Mutations in an antibody Fv designed against AAR022Wp

The target was AAR022Wp from Saccharomycetaceae, possibly a single domain of it: MTEEPVTKKKRVEGRDGVRPSPTADEPGMPRSTLYISNLNDQVKISTLRTNLYLLFSTFGEVLRIAMSPKLRGQAFVVLSTVDEANLAMISLKDESFFGKPLRIQFSKSDMKEV

The starting Fv, with its heavy chain (HC) and light chain (LC) each numbered sequentially, was: VH: QVQLQESGPGLVKPSETLSLTCTVSGGSISDDGALWGWIRQPPGKGLEWIGSILNPAVTLYNPSLKSRVTISVDTSKNQFSLKMNSMTAADTAVYYCAREELLPRRRHPGRPVFAFDYWGQGTLVTVSS VL: QSALTQPPSVSGAPGQRVAISCTGSSAVNIGKNGVHWYQQLPRTAPKLLIYGNSDRPSGVPDRFSGSQSGTSASLVITGLQPEDEADYFCQSFDSRLAARVFGTGTKVTVL

Predicted starting complex, target first:
């Protein structure tokens, strides 16, 4: 391992997002982030956010979902661990989501340690 | 409060298509943030997840079955359905429909998890000539 | 073979304590994926008993408890009663299959 995995300070913390949570405070301590693209941008952001939360919650704890009207068809999903994020990415790659295949990759933005 | 009931044929010939329907009552298939799933159990054996639908966003399938399975929703009838092609004797099982609900956790209140909280009674499907 | 392995059977006298293990293969990381438990009474559908390792749905008695450590999870029944005679299945996620997976099942016999 000649290069350390990139740990970039603070870029991830600058992203907007509120994950739907029925009961709990948001701890604000993201672990790993997925970048989602090719989302159906004719679906409301609030609807996309809710269904992304539900879908990714099948694989682990979703800490935050960042979406912006300026970033059409895109989202960042923050899971509590890298293992959960990797599992979701492998399981959901190219799955049809609102009629469009999901594009999922690890975010280039690094997450702060808990 | 939520109840699920499977319906469909109890006997299917080899190579034919199984078609089952799950009728949901005491709740709306469209109003919840739930997934709706199919699970099967061969007689005297364990449980196998077939697939789950988050309508209309996504349908998830067990990869071992994905090539021959389709799950769909009819919101007007509050039903979801399973079609499974190319049935063989190995597909003989009790077929259950179930709700996959996001449940709150006492020790981690910000971190709910999905589990199958309501099940139908099951319907036996026999694949025989 | 199986992603989640359970003992085929355990038994106990009324009032006793029994424990059921659920051990994940390398493809199922119980320490990361969480574990749910289902009770299946004879000729009935499974019923959710424990979810998220240790939480009980409303209506499940507190004599049922769950825990997880390492690559293994455990369901404990204290004060064993005749109506607890059933099959018990754990459930988690298999990362190799990318699928929800159930354990091999354990029959609890009340002596």

All structures and binding effects described here were computed, and none was measured.

The first mutant changed V to I at HC position 58, in CDR-H2, and was a predicted gain for binding. Valine had rested against target L55. Isoleucine kept that contact and also reached F97, on a target strand, so its extra carbon probably filled more of the hydrophobic space between them. This mutant became the template.

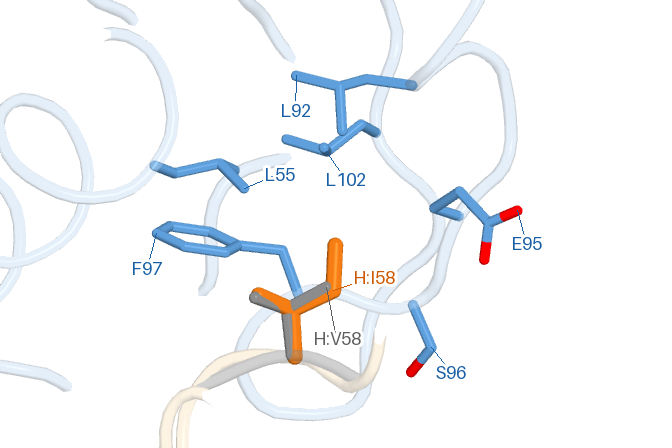
V to I at HC 58 near target L55 and F97, with the old side chain gray, the new one orange and target residues blue. Dashes in these pictures mark polar contacts in a single prediction; only those that persist from model to model count as bonds in the text.

Changing R to Y at LC position 100, in CDR-L3, was predicted to make the binder less potent than the template. Both side chains only grazed target T58, so the contacts did not explain the loss. The arginine was retained.

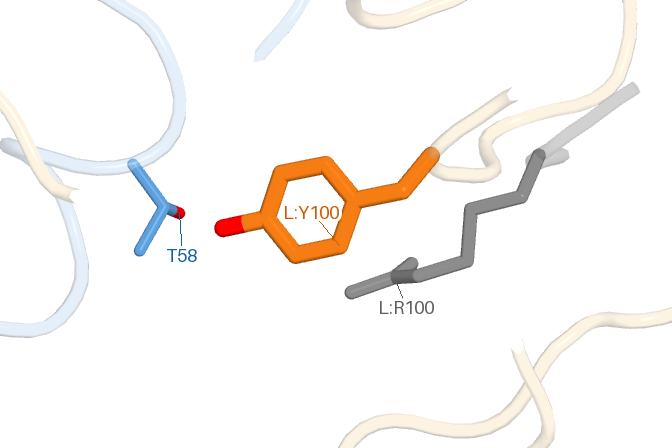
R to Y at LC 100, beside target T58.

With P to R at HC position 56 and N to Y at LC position 29, the binder's grip was expected to hold. The CDR-H2 proline had lain against F98 in a target loop, which arginine only brushed. LC position 29, in CDR-L1, made no lasting contact with either side chain. The pair tolerated a looser fit to F98, but the template stayed unchanged.

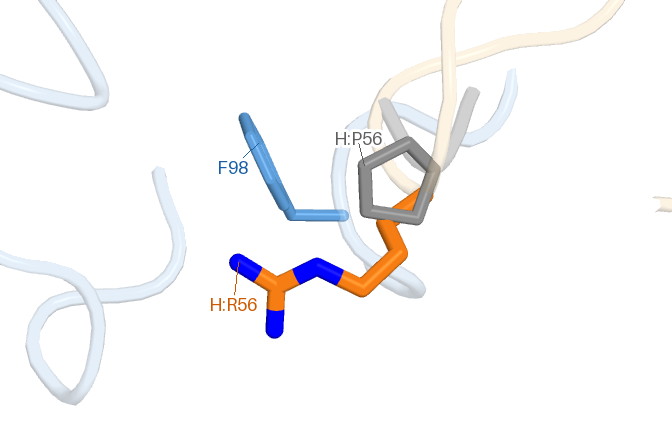
P to R at HC 56, beside target F98.

The mutant with G to S at HC position 33, in CDR-H1, bound about as tightly as the template in the model. Glycine and serine both sat at the fringe of target L54, and the added hydroxyl found no partner on the target. Glycine stayed.

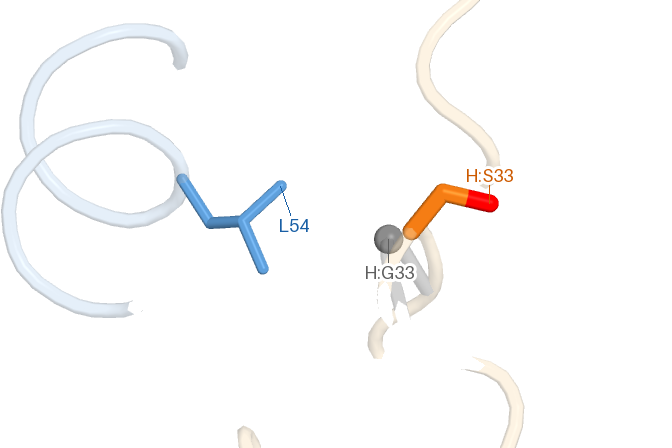
G to S at HC 33, beside target L54.

Combining P to G at HC position 56 with A to S at HC position 57 gave a severely compromised binder in the prediction. Glycine gave up most of the contact with target F98. Serine preserved alanine's contacts with target N51, F97 and F98, including the backbone-to-backbone hydrogen bond with F98, and added a hydrogen bond to N51. HC D32 also met target T50.

Since the earlier R56 mutant had tolerated less contact with F98, that change alone seemed an unlikely cause. Glycine may have made CDR-H2 too flexible, or serine may have been too polar beside the aromatic rings. The two effects could not be separated, and neither mutation was kept.

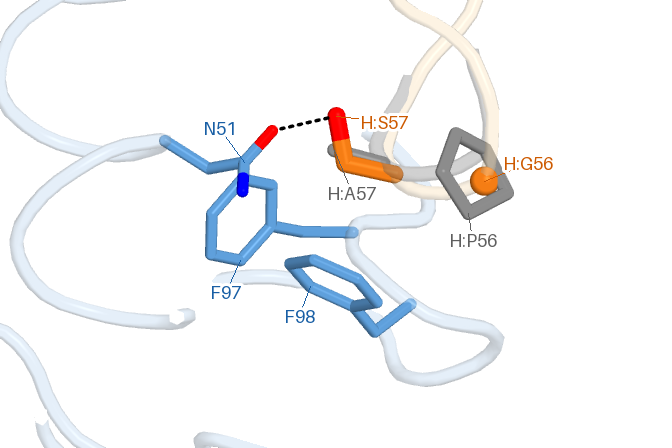
P to G at HC 56 and A to S at HC 57, with target N51, F97 and F98.

For binding the target, F to Y at HC position 114, in CDR-H3, was predicted to make the binder superior to the template. The ring still lay against L54, S57 and T58 on a target helix, while the new hydroxyl formed a hydrogen bond to the backbone of L54. Adding a polar anchor without sacrificing the ring's fit apparently outweighed the loss of a salt bridge between HC R111 and target E61. This mutant became the template.

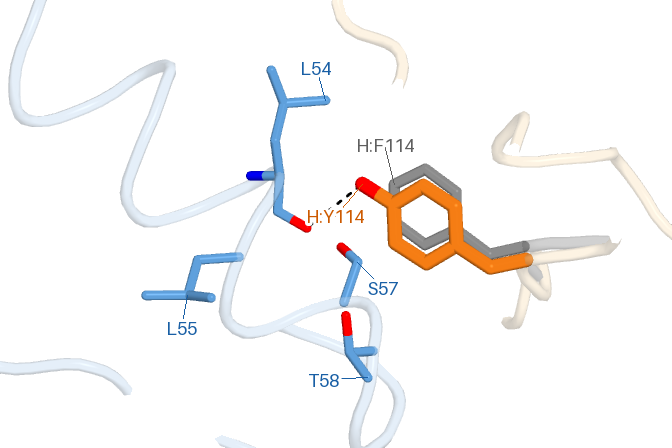
F to Y at HC 114, with target L54, L55, S57 and T58.

G to I at HC position 33, together with R to K at HC position 111, was a computed loss for binding. Isoleucine did not keep even glycine's faint contact with target L54. In CDR-H3, arginine had leaned on target E61 and formed a salt bridge with E84, whereas lysine touched and paired with E61 instead. HC L54 also gained contact with target L55. Either the bulky replacement for glycine or the changed charge pairing could have been responsible, and both mutations were dropped.

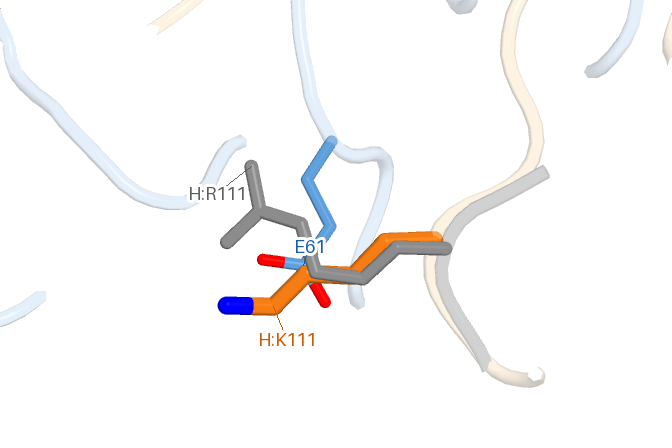
R to K at HC 111 near target E61, with the old binder laid onto the new pose.

Changing L to V at HC position 60, in CDR-H2, was predicted to leave the binder far less potent. Leucine had only skimmed target L55 and L92 in the template, yet with valine the complex could not be modelled reliably. Such light contacts did not account for so large a loss. The shorter, branched side chain may have disturbed how CDR-H2 sat, and leucine was retained.

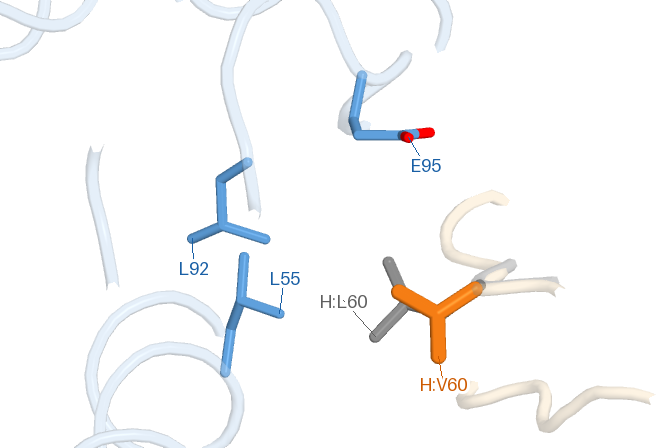
L to V at HC 60, laid onto the earlier design's pose, with target L55, L92 and E95.

With L to F at HC position 35 and K to R at LC position 32, the binder's hold was expected to tighten. The CDR-H1 leucine had made no consistent contact, but the larger phenylalanine reached target L55. In CDR-L1, lysine had formed a salt bridge with target D83, which arginine hardly reached. Better burial of L55 was the more plausible source of the gain, although neither mutation was tested alone. Both entered the template.

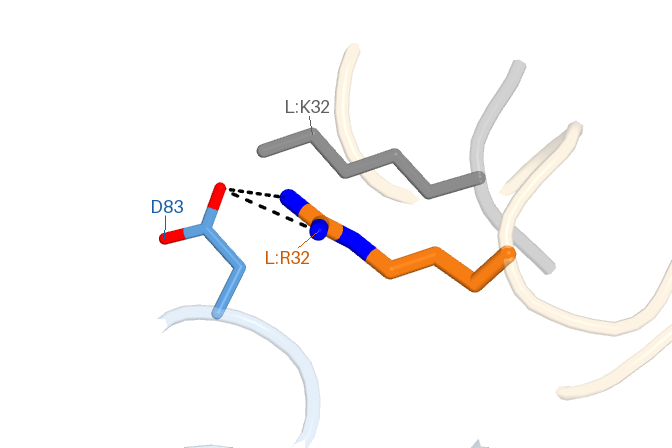
K to R at LC 32, beside target D83.

The mutant with G to A at HC position 33 was computed to bind about as tightly as the template. Its methyl group settled against target L54, and HC L54 picked up contact with target L55. These additions brought no clear benefit, so glycine remained.

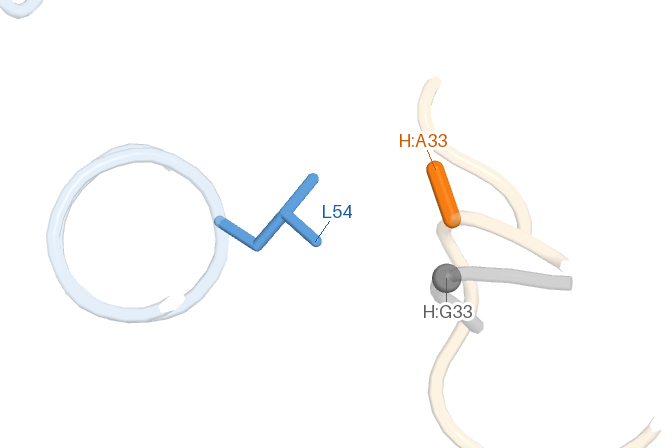
G to A at HC 33, beside target L54.

Pairing G to S at HC position 33 with R to K at HC position 111 produced a binder modelled as equivalent to the template. Serine now nestled against target L54. Lysine still touched target E61, but lacked the salt bridges that arginine made with E61 and E84 in this template. Those bridges therefore looked dispensable, and isoleucine at HC 33 became the likelier cause of the earlier loss with K111, though the template had changed in between. Neither mutation was adopted.

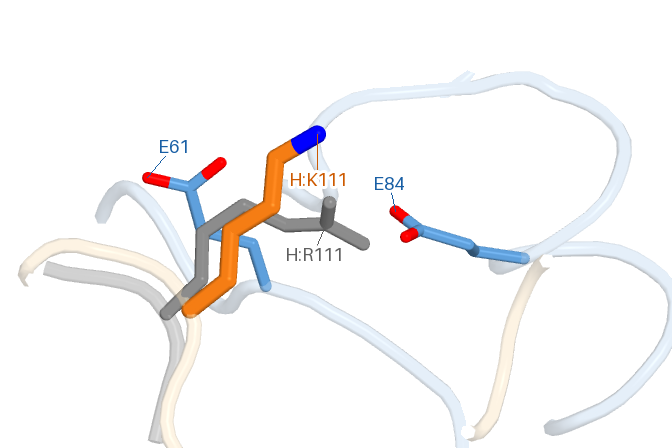
R to K at HC 111, with target E61 and E84.

I to Q at HC position 58 made the binder far inferior to the template in predicted binding. Isoleucine had fitted against target L55, S96 and F97. Glutamine kept L55 and formed a hydrogen bond to the S96 backbone, but lost F97. HC L60 also came away from target E95, and HC Y114 lost its close fit to target L54. The new bond evidently could not pay for placing a polar amide in a hydrophobic site, and isoleucine stayed.

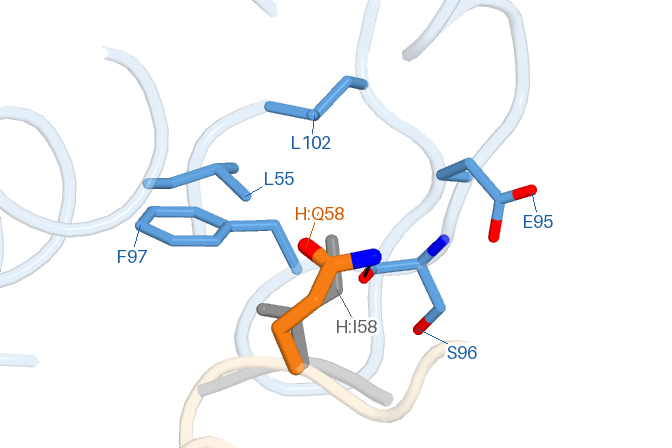
I to Q at HC 58, with target L55, E95, S96 and F97.

L to V at HC position 102, in CDR-H3, was a predicted loss for binding. Leucine had covered target Y53 and S57, which valine seemed too short to reach. Contacts also disappeared between HC I58 and target S96, HC Y114 and target S57, and LC F93 and target L87. LC S95 gained contact with target F59 and a backbone hydrogen bond to target S91, suggesting that the Fv had shifted without making up the loss. Leucine was kept.

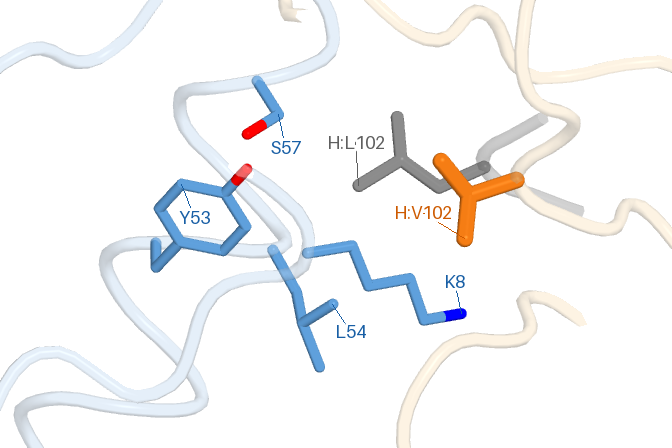
L to V at HC 102, with target Y53, L54 and S57.

Reverting I to V at HC position 58 was expected to leave the binder about as potent as the template. Valine made only glancing contact with target L55, S96 and F97. The advantage of isoleucine in the first mutant was thus not repeated here, perhaps because HC F35 now helped cover L55. Isoleucine remained in the template.

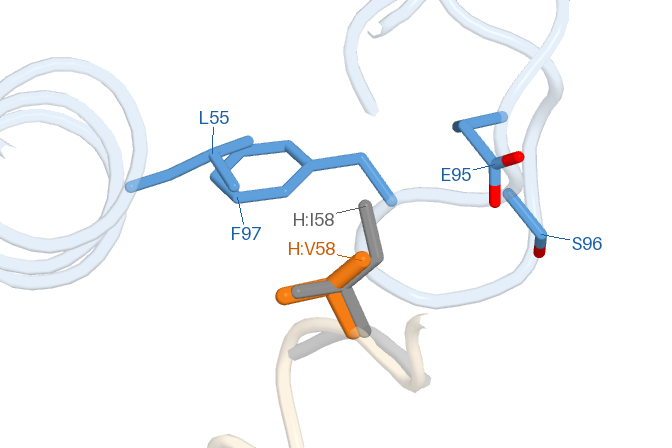
I to V at HC 58, with target L55, S96 and F97.

With I to M at HC position 58, the modelled hold on the target loosened. Methionine kept target L55 and F97 and extended to L92 and E95, but left S96, while HC F35 lost its contact with L55. The longer, more flexible side chain may have crowded the phenylalanine out. Being hydrophobic was apparently not enough here, and the mutation was discarded.

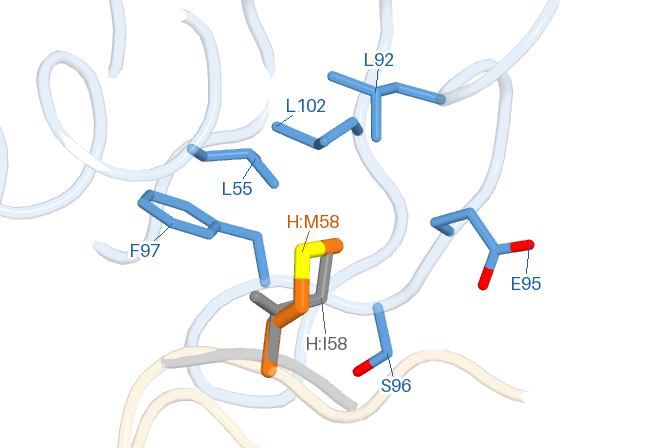
I to M at HC 58, with target L55, L92, E95 and F97.

The mutant with N to H at LC position 33, in CDR-L1, was predicted to bind about as tightly as the template. Asparagine had formed a hydrogen bond to the backbone of target T58, whereas the histidine ring rested on F59. One interaction seemed to replace the other at roughly equal value, and asparagine was retained.

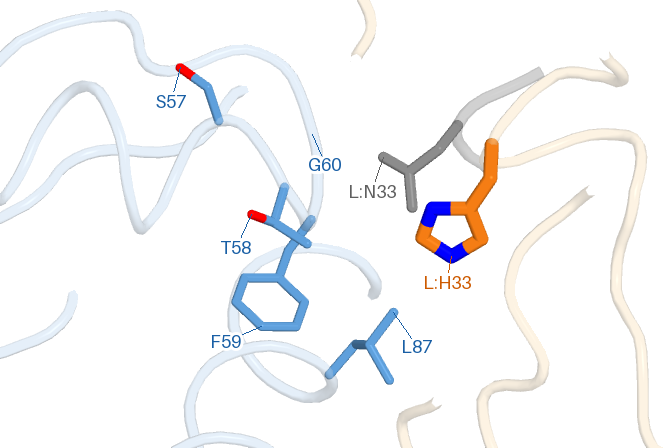
N to H at LC 33, with target T58 and F59.

Y to L at HC position 114 gave a compromised binder in the model. Leucine could not make the hydrogen bond to the target L54 backbone, and only brushed L54, S57 and T58. HC L54 gained target N51 and HC L102 gained target L54, but HC I58 lost target S96 and HC L60 lost target E95. This stretch of helix appeared to need a broad ring, so tyrosine stayed.

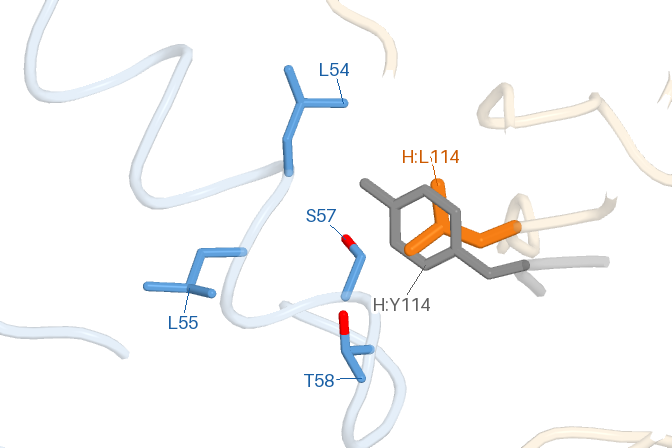
Y to L at HC 114, with target L54, S57 and T58.

The best design overall carried L to F at HC position 35, V to I at HC position 58, F to Y at HC position 114 and K to R at LC position 32. It was predicted to bind far better than the starting Fv, with a confidently modelled interface. Its sequence was: VH: QVQLQESGPGLVKPSETLSLTCTVSGGSISDDGAFWGWIRQPPGKGLEWIGSILNPAITLYNPSLKSRVTISVDTSKNQFSLKMNSMTAADTAVYYCAREELLPRRRHPGRPVYAFDYWGQGTLVTVSS VL: QSALTQPPSVSGAPGQRVAISCTGSSAVNIGRNGVHWYQQLPRTAPKLLIYGNSDRPSGVPDRFSGSQSGTSASLVITGLQPEDEADYFCQSFDSRLAARVFGTGTKVTVL

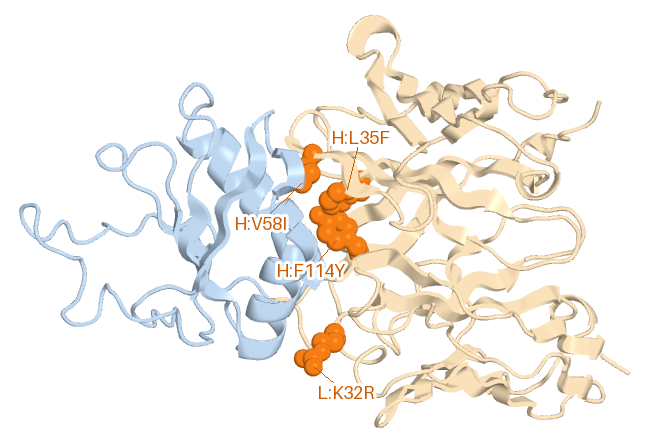
The final complex, with the target pale blue, the binder pale orange and side chains that differ from the start as orange spheres.

Overall, the predictions favored close, largely hydrophobic coverage of the target helix around L54 and L55 and of neighboring F97 and F98. At HC 114 they preferred tyrosine, which combined a ring with a hydrogen bond to the target backbone. HC 58 suited a compact, branched hydrophobic residue, isoleucine or, in the later template, valine. Phenylalanine at HC 35 probably helped by covering target L55, and leucine was preferred to valine at HC 60 and HC 102. HC P56 and A57 were best left as a pair against target F98, with A57 supplying a backbone hydrogen bond.

Around that core, LC F93, S95 and A98 covered target T58, F59, L87 and S91, and HC K66 paired with target E95, but these binder positions were never varied. HC 33 accepted small side chains and LC 33 took asparagine or histidine. Salt bridges to target E61, D83 and E84 appeared expendable. The predictions argued against glutamine or methionine at HC 58, leucine at HC 114, tyrosine at LC 100, glycine and serine together at HC 56 and 57, and probably bulk at HC 33. A new hydrogen bond accompanied a predicted gain only where the existing hydrophobic fit was preserved.